The target is a VOC domain-containing protein from Hyphomicrobiales.

Target sequence: MSLFDHIGFKARDINRSLSFYESCMPELGLDVIARSGSGFFVSGGERAPVPFLWIYGGDPAGEHGEDRPGDRLHLMFTAGSREEVEAFYKAAIRAGGKDSGSPSYQGPEEMGYYAALVFDPDGNTLEAGFRERKR

Starting binder sequence: GLTPEERFRQDVRQMADDIREEMPDKTVDASFDTDKDGYPYAELDIRDKDGDRIPFARLPMDQVEIGFNN

Predicted structure:
Amino acid sequence: MSLFDHIGFKARDINRSLSFYESCMPELGLDVIARSGSGFFVSGGERAPVPFLWIYGGDPAGEHGEDRPGDRLHLMFTAGSREEVEAFYKAAIRAGGKDSGSPSYQGPEEMGYYAALVFDPDGNTLEAGFRERKR
Amino acid sequence: GLTPEERFRQDVRQMADDIREEMPDKTVDASFDTDKDGYPYAELDIRDKDGDRIPFARLPMDQVEIGFNN
Repeated sequence: MSLFDHIGFKARDINRSLSFYESCMPELGLDVIARSGSGFFVSGGERAPVPFLWIYGGDPAGEHGEDRPGDRLHLMFTAGSREEVEAFYKAAIRAGGKDSGSPSYQGPEEMGYYAALVFDPDGNTLEAGFRERKR
Repeated sequence: GLTPEERFRQDVRQMADDIREEMPDKTVDASFDTDKDGYPYAELDIRDKDGDRIPFARLPMDQVEIGFNN
């Protein structure tokens, strides 16, 4: 029996990525755990140690020259409030992330989905979204 | 053995199954396609009982590793 445990992906500059994730993941209630210089974990901490992200040094493009031309990883995280979405975005931008969608209602406003999207240092999309309860 | 793409699809399906077991009140959809540049990817779409997405992932085959605890 196999139990899903983690998603792993490469970061071109592990120290820059660690600094970036340490800045923005705590705003969503996530822990960043760095045990060595080779990689770091993002998880829900003691309350939700799995699943986790394992981010480690390497070239995401591999043998593709400067960059792989296709779409990158896209991960959506749930936020507990509009304030958390905004705090995540602000922290990510201040840490050198690139804007991909400033905090706002995404899609029809009546659906109540408030989200922000940023690119991490390697061009992966991180989305933080809060679903407002109707009524 | 499995080709790398067959192994990726198997891993994504196993991930979706594990999530369904852990969160039986969620709807989990796993789909596969190629992007405009020809790179295979999977999308994992999880929705609550109201149909609201929680959470979502797009996973390019050559960018991610999916790990399991045996």

Every structure and every change in binding described here is a computed prediction, not a measurement.

Q: Would changing the binder's aspartate 35 to proline and aspartate 52 to isoleucine hurt its grip?

A: Yes, it is predicted to weaken binding, so the starting design remains the incumbent. Asp35, in the first strand, hydrogen-bonds to the backbone of target Asp71 despite their like charges. Proline loses that bond, and the binder's Asp37 slips off target Pro69 and Gly70. Ile52 rests against target Arg131 as the aspartate does, so the damage more plausibly comes from position 35.

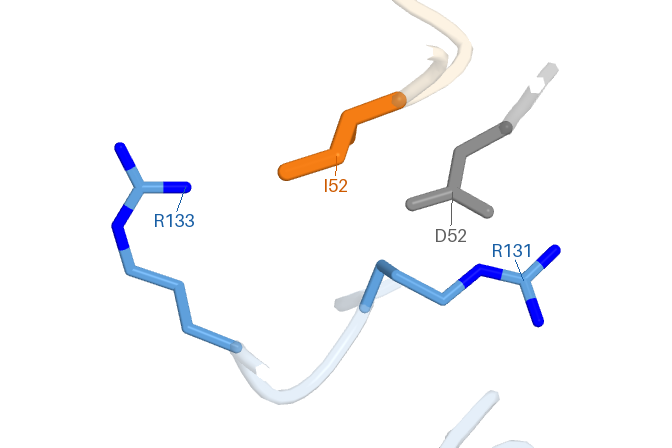
Aspartate 52 to isoleucine near target Arg131 and Arg133, with the old side chain gray, the new one orange and target residues blue. The close-ups each come from a single predicted structure, whose polar contacts are dashed; some don't hold up in repeat predictions, and the text doesn't count them.

Q: Verdict on aspartate 37 to glycine with glutamate 65 to arginine?

A: Strongly detrimental in the prediction, with no reliable placement of the variant on the target. Glycine removes the loop side chain that lies against target Pro69 and Gly70. Glu65, in the fourth strand, pairs its backbone with target Gly8 and hydrogen-bonds to target Tyr56, a bond that a longer, positive arginine may not reproduce.

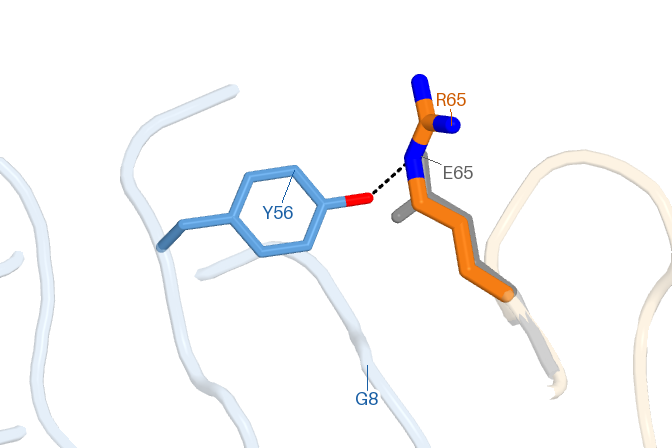
Glutamate 65 to arginine, with target Gly8 and Tyr56.

Q: Do phenylalanine 56 to lysine and glutamine 63 to asparagine weaken the interaction?

A: Yes, the computed interaction weakens greatly, and the docking becomes uncertain. Phe56, in the third strand, leans on target His74 and pairs its backbone with target Met76. Lysine offers no flat ring for that surface. Asparagine may be too short to copy Gln63, which reaches the backbone of target Pro60 and touches target Arg68.

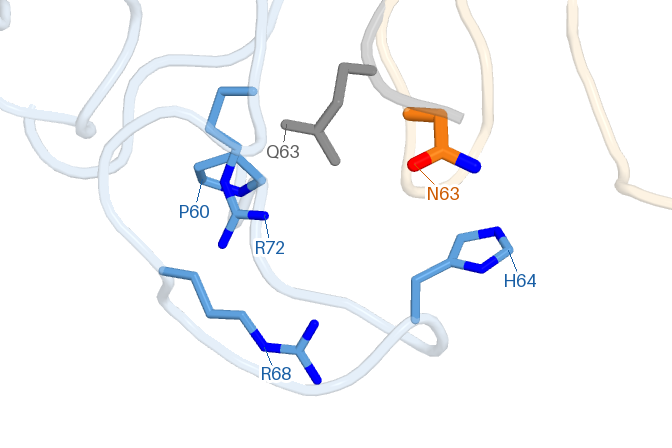
Glutamine 63 to asparagine, with target Pro60, His64, Arg68 and Arg72.

Q: Would methionine 15 to lysine and leucine 59 to phenylalanine strengthen the grip?

A: No, the modelled grip is far weaker, with no dependable binding arrangement. Met15, on the first helix, sits against target Phe4, while Leu59 grazes target Ile7, Leu73 and Leu75. A charge may be unwelcome in these greasy surroundings, or the larger ring may not fit.

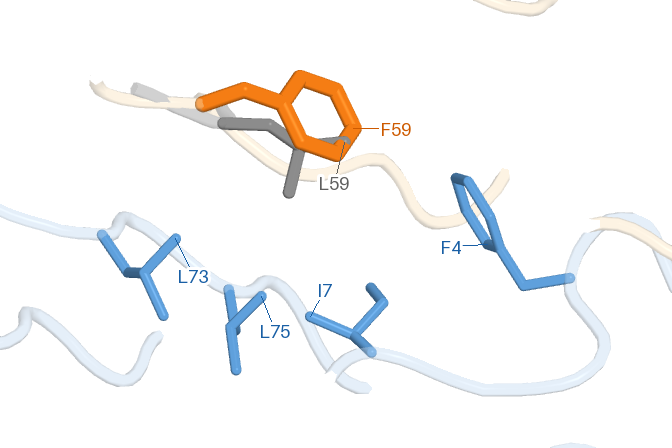
Leucine 59 to phenylalanine, with target Phe4, Ile7, Leu73 and Leu75.

Q: Are glutamine 14 to histidine and glycine 67 to leucine likely to make the binder stickier?

A: No, it is predicted to be much less sticky, and its position is unresolved. Gln14 touches target Ser2 from the helix. Gly67 makes backbone hydrogen bonds with target Asp5 and His6, and adding a side chain could push those strands apart.

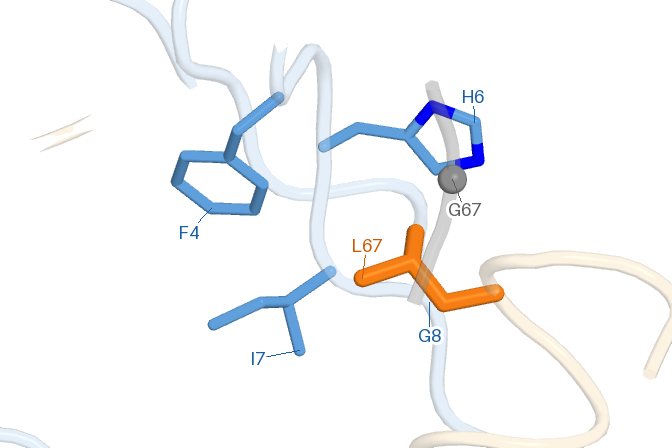
Glycine 67 to leucine, laid onto the incumbent's pose, with target Phe4, His6, Ile7 and Gly8.

Q: Could you advise whether isoleucine 19 to valine and phenylalanine 68 to isoleucine weaken or strengthen the grip?

A: They are predicted to weaken it. The helix residue Ile19 reaches target Phe4, whereas valine, a carbon shorter, makes no lasting contact. Ile68 keeps the phenylalanine's partners, target Ser2, Leu3 and Phe4. Thinner hydrophobic cover around Phe4 is a plausible cause.

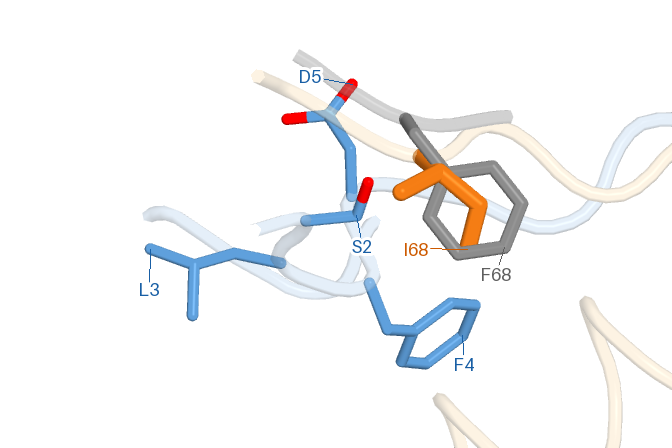
Phenylalanine 68 to isoleucine, with target Ser2, Leu3, Phe4 and Asp5.

Q: Would aspartate 52 to histidine and leucine 59 to isoleucine hurt the grip?

A: Yes, predicted binding falls sharply, and no trustworthy complex emerges. Histidine removes a negative charge beside target Arg131. Isoleucine stays hydrophobic near target Ile7, Leu73 and Leu75 but branches closer to the backbone. These modest contacts do not readily explain so large a loss.

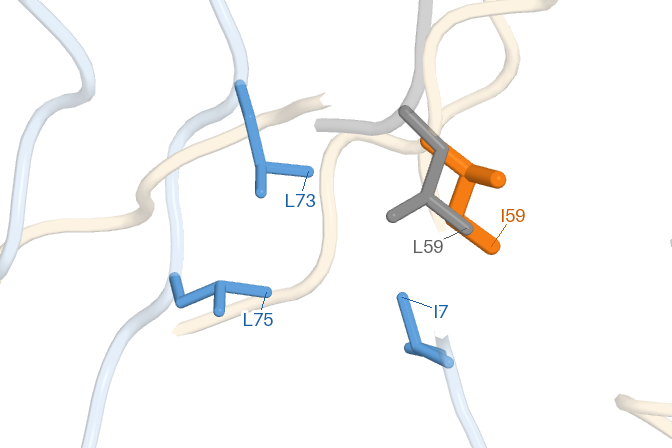
Leucine 59 to isoleucine, laid onto the incumbent's pose, with target Ile7, Leu73 and Leu75.

Q: Verdict on tyrosine 39 to glutamate with arginine 53 to glutamate?

A: Detrimental, by prediction. Tyr39, in the second strand, spreads across target His64, Arg68, Pro69 and Gly70. Glutamate holds none of them, and the binder's Asp35 and Asp37 also let go of that loop. Arg53 only brushes target Met76 and Arg131, while Glu53 gains a backbone hydrogen bond to Arg131. That gain apparently cannot repay the loss of the ring.

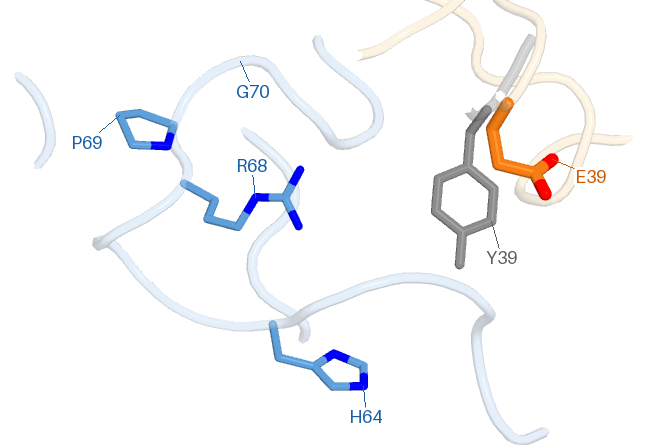
Tyrosine 39 to glutamate, with target His64, Arg68, Pro69 and Gly70.

Q: Do phenylalanine 56 to valine and glutamate 65 to valine weaken the interaction?

A: Yes, severely in the model, which cannot settle where the binder sits. Valine generally suits strands, and both positions pair with target strands. Yet it can neither cover target His74 as a ring does nor hydrogen-bond to target Tyr56, which suggests that these side chains matter too.

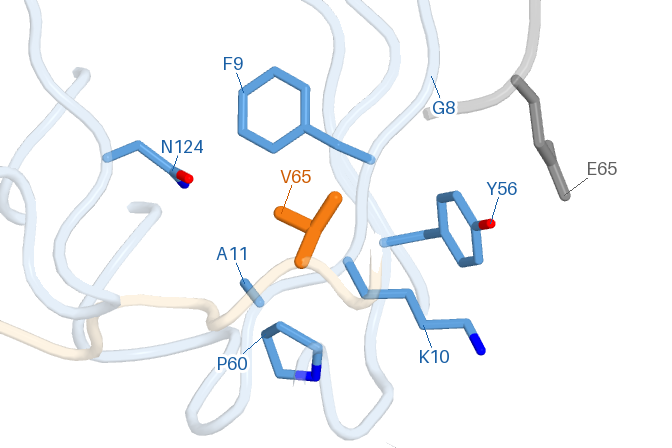
Glutamate 65 to valine, laid onto the incumbent's pose, with target residues including Gly8, Phe9 and Tyr56.

Q: Would proline 55 to alanine and phenylalanine 68 to histidine strengthen the grip?

A: Yes, predicted binding strengthens, and this variant becomes the incumbent. Pro55 presses on target Met76, whereas alanine only skims Met76 and Val50. His68 leaves target Ser2, Leu3 and Phe4 for Asp5. The helix also shifts its contacts, with Met15 moving to target Pro51 and Asp18 to target Asp5. The contacts give no obvious reason for the gain. Replacing proline restores a backbone NH and may relax the third strand, but neither substitution is tested alone.

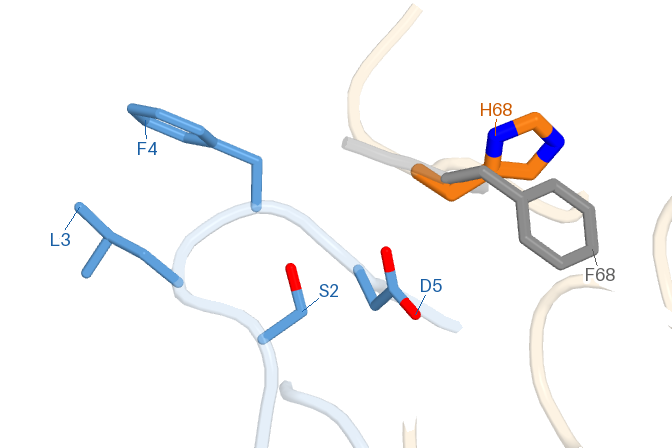
Phenylalanine 68 to histidine, with target Ser2, Leu3, Phe4 and Asp5.

Q: Are isoleucine 66 to arginine and asparagine 69 to glutamine likely to make the binder stickier?

A: No, it is expected to be far less sticky, with no well-defined complex. Ile66, in the fourth strand, lightly touches target His6 and Ile7, and Asn69 lies on target Phe4. Glutamine is a mild lengthening, so a bulky charge beside Ile7 seems the likelier problem.

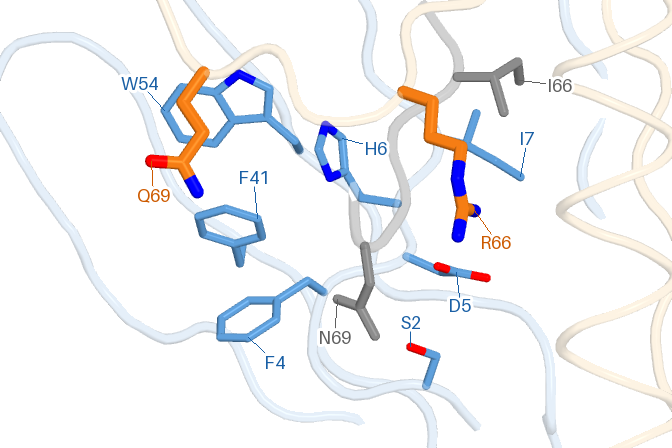
Isoleucine 66 to arginine and asparagine 69 to glutamine, laid onto the incumbent's pose, with target residues including Phe4, His6 and Ile7.

Q: Do proline 60 to arginine and glutamine 63 to leucine weaken or strengthen the grip?

A: They weaken the predicted grip drastically, leaving the binding mode in doubt. The binder's Pro60 nestles against target Arg72 and Leu73, so arginine there could meet a like charge. Gln63 now touches target Arg68 and Arg72 and hydrogen-bonds to the Leu73 backbone, which leucine's side chain cannot do.

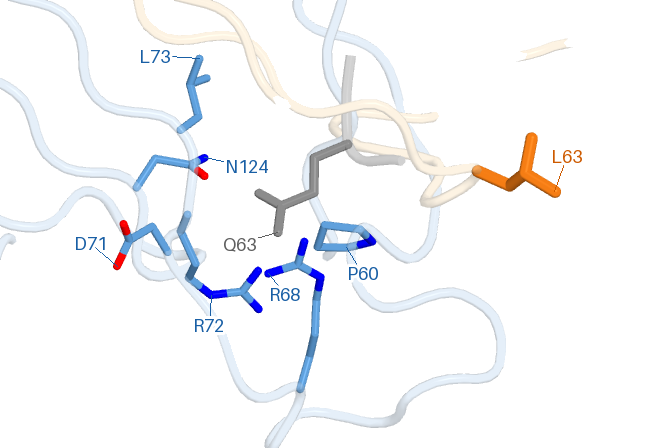
Glutamine 63 to leucine, laid onto the incumbent's pose, with target residues including Arg68, Arg72 and Leu73.

Q: Would aspartate 37 to tryptophan and proline 60 to isoleucine hurt the grip?

A: Yes, computed binding is much weaker, with no convincing fit. Asp37 meets target Pro69 and Gly70 and hydrogen-bonds to the Gly70 backbone, where tryptophan may be too bulky. Isoleucine brings no charge to target Arg72, so if position 60 contributes to both losses, proline's rigid shape may be what counts.

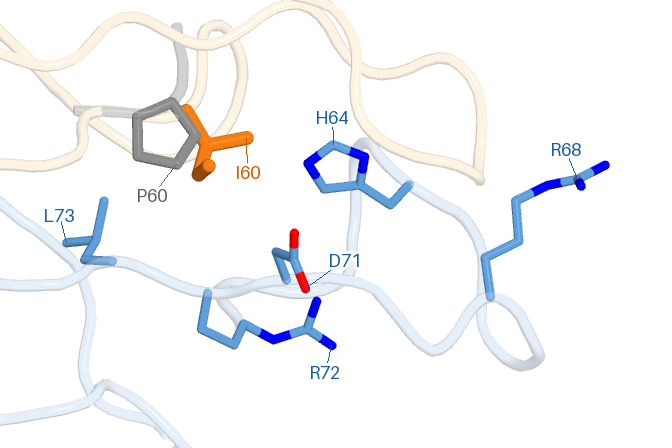
Proline 60 to isoleucine, with target residues including Asp71, Arg72 and Leu73.

Q: Verdict on aspartate 18 to glycine with asparagine 69 to arginine?

A: Neutral in the prediction, and the incumbent stays. Glycine removes Asp18's like-charge encounter with target Asp5, but also its packing there. Position 69 trades contact with target Phe4 for a backbone hydrogen bond to Asp5. The effects may cancel, or both positions may matter little.

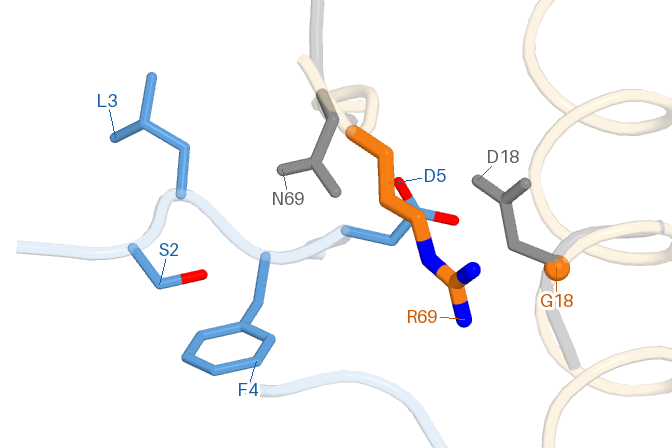
Aspartate 18 to glycine and asparagine 69 to arginine, with target Ser2, Leu3, Phe4 and Asp5.

Q: Do alanine 57 to glycine and arginine 58 to glutamate weaken the interaction?

A: Yes, the predicted loss is large, and the variant cannot be placed with assurance. Arg58 forms a salt bridge with target Asp71 and pairs its backbone with target His74. Glutamate would turn that attraction into repulsion. Ala57 only grazes target His74 and Leu75, but glycine could loosen the strand.

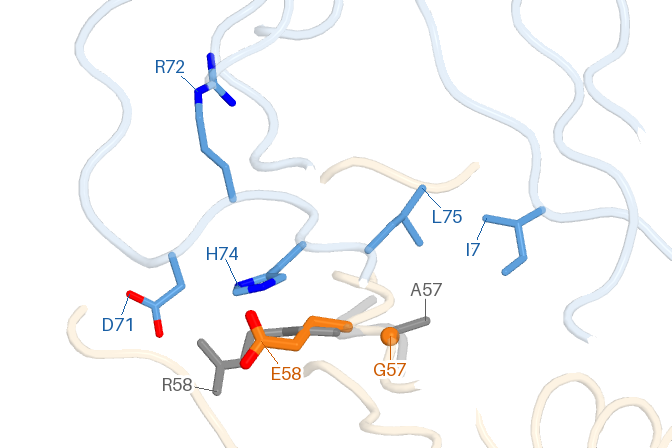
Alanine 57 to glycine and arginine 58 to glutamate, laid onto the incumbent's pose, with target residues including Asp71, His74 and Leu75.

Q: Would glutamate 22 to lysine and phenylalanine 56 to threonine strengthen the grip?

A: No, the modelled grip weakens greatly, and no clear docking remains. Glu22, on the helix, has no persistent target contact, whereas Phe56 now covers both target His74 and Met76. Suspicion falls on the small, polar threonine, though an indirect effect of lysine is possible.

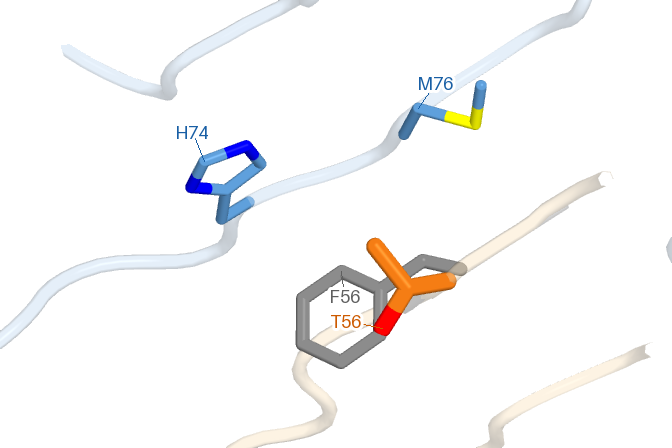
Phenylalanine 56 to threonine, laid onto the incumbent's pose, with target His74 and Met76.

Q: Are methionine 23 to arginine and histidine 68 to phenylalanine likely to make the binder stickier?

A: Yes, it is predicted to be stickier, and this variant takes over as incumbent, keeping Ala55. Met23, in a loop, rests on target Pro49. Arginine instead lies along target Glu46 and hydrogen-bonds to its backbone, while the binder's Ala55 and Ala57 take up Pro49. The restored Phe68 only brushes target Asp5, which histidine contacts more fully. The new loop contacts seem the likelier source of the gain, though the two substitutions are not separated.

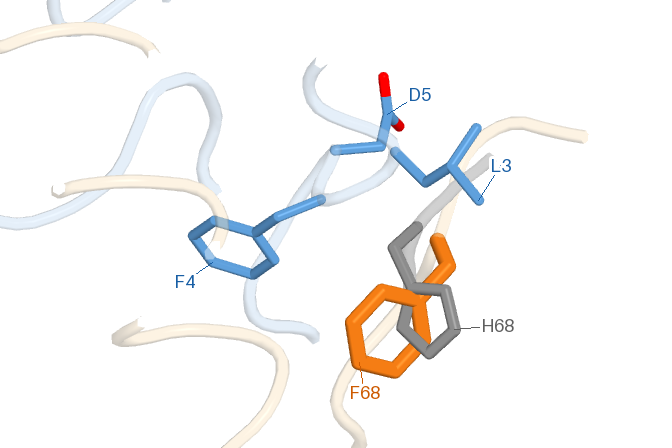
Histidine 68 to phenylalanine, with target Leu3, Phe4 and Asp5.

Q: Could you advise whether aspartate 52 to leucine and leucine 59 to lysine weaken or strengthen the grip?

A: They are predicted to weaken it greatly, with no credible bound arrangement. Leucine removes the acid beside target Arg131, and lysine puts a charge where Leu59 now sits against target Ile7. Since phenylalanine and isoleucine at 59 also accompany large losses, leucine's shape may matter as well as its hydrophobicity.

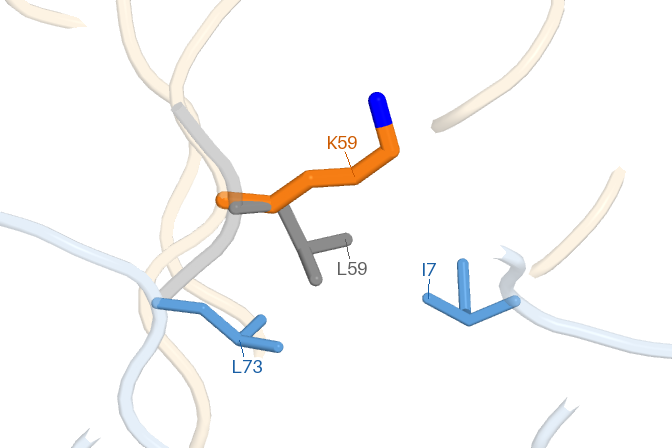
Leucine 59 to lysine, laid onto the incumbent's pose, with target Ile7 and Leu73.

Q: Would phenylalanine 56 to leucine and phenylalanine 68 to leucine hurt the grip?

A: Yes, predicted binding is far weaker. Leu56 only skims target His74, Leu75 and Met76, and the backbone bond to Met76 disappears. The binder's Arg23 also loses target Glu46, and Tyr39 loses target Arg68. Leu68 gains contact with target Phe4 and Asp37 gains a salt bridge with target Arg68, without making up the difference. Hydrophobicity alone seems insufficient at position 56.

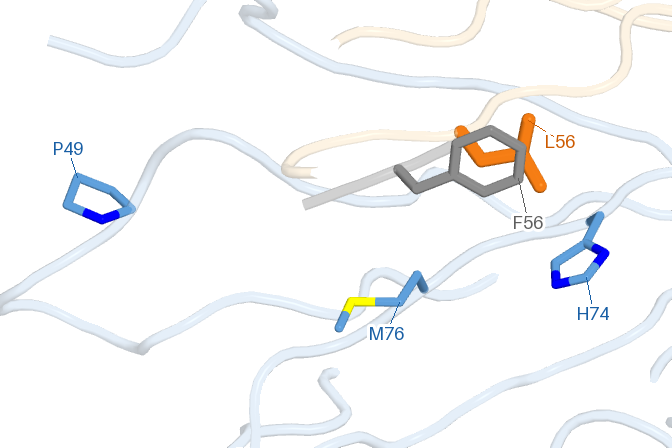
Phenylalanine 56 to leucine, with target Pro49, His74 and Met76.

The best design overall carries methionine 23 to arginine and proline 55 to alanine. It is predicted to bind far better than the starting design, with a confidently modelled interface.

Final binder sequence: GLTPEERFRQDVRQMADDIREERPDKTVDASFDTDKDGYPYAELDIRDKDGDRIAFARLPMDQVEIGFNN

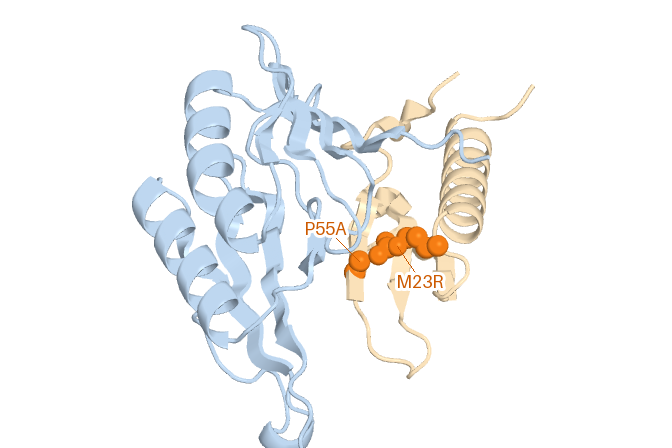
The final complex, with the target pale blue, the binder pale orange and side chains that differ from the start as orange spheres.

So what does this target want? The predictions favor backbone pairing along two strands: binder Phe56 and Arg58 with target Met76 and His74, and binder Glu65 and Gly67 with target Gly8 and His6. Along these strands they favor an aromatic ring at 56, a positive charge at 58 facing target Asp71, leucine at 59 and isoleucine at 66 against target Ile7, a hydrogen-bonding glutamate at 65, and no side chain at 67.

Around that core, the models favor Asp37, Tyr39, Pro60 and Gln63 on the binder to hold the target loop that runs through Arg68 to Leu73. They also favor a small alanine at 55 beside target Pro49 and an arginine at 23 reaching target Glu46. Binder positions 18 and 69 look more forgiving.

The predictions argue against replacing the ring at 56 or 39, reversing the charge at 58, placing charges beside target Ile7, and crowding the paired strands. Because every variant changes two positions together, each preference for a single residue remains an inference.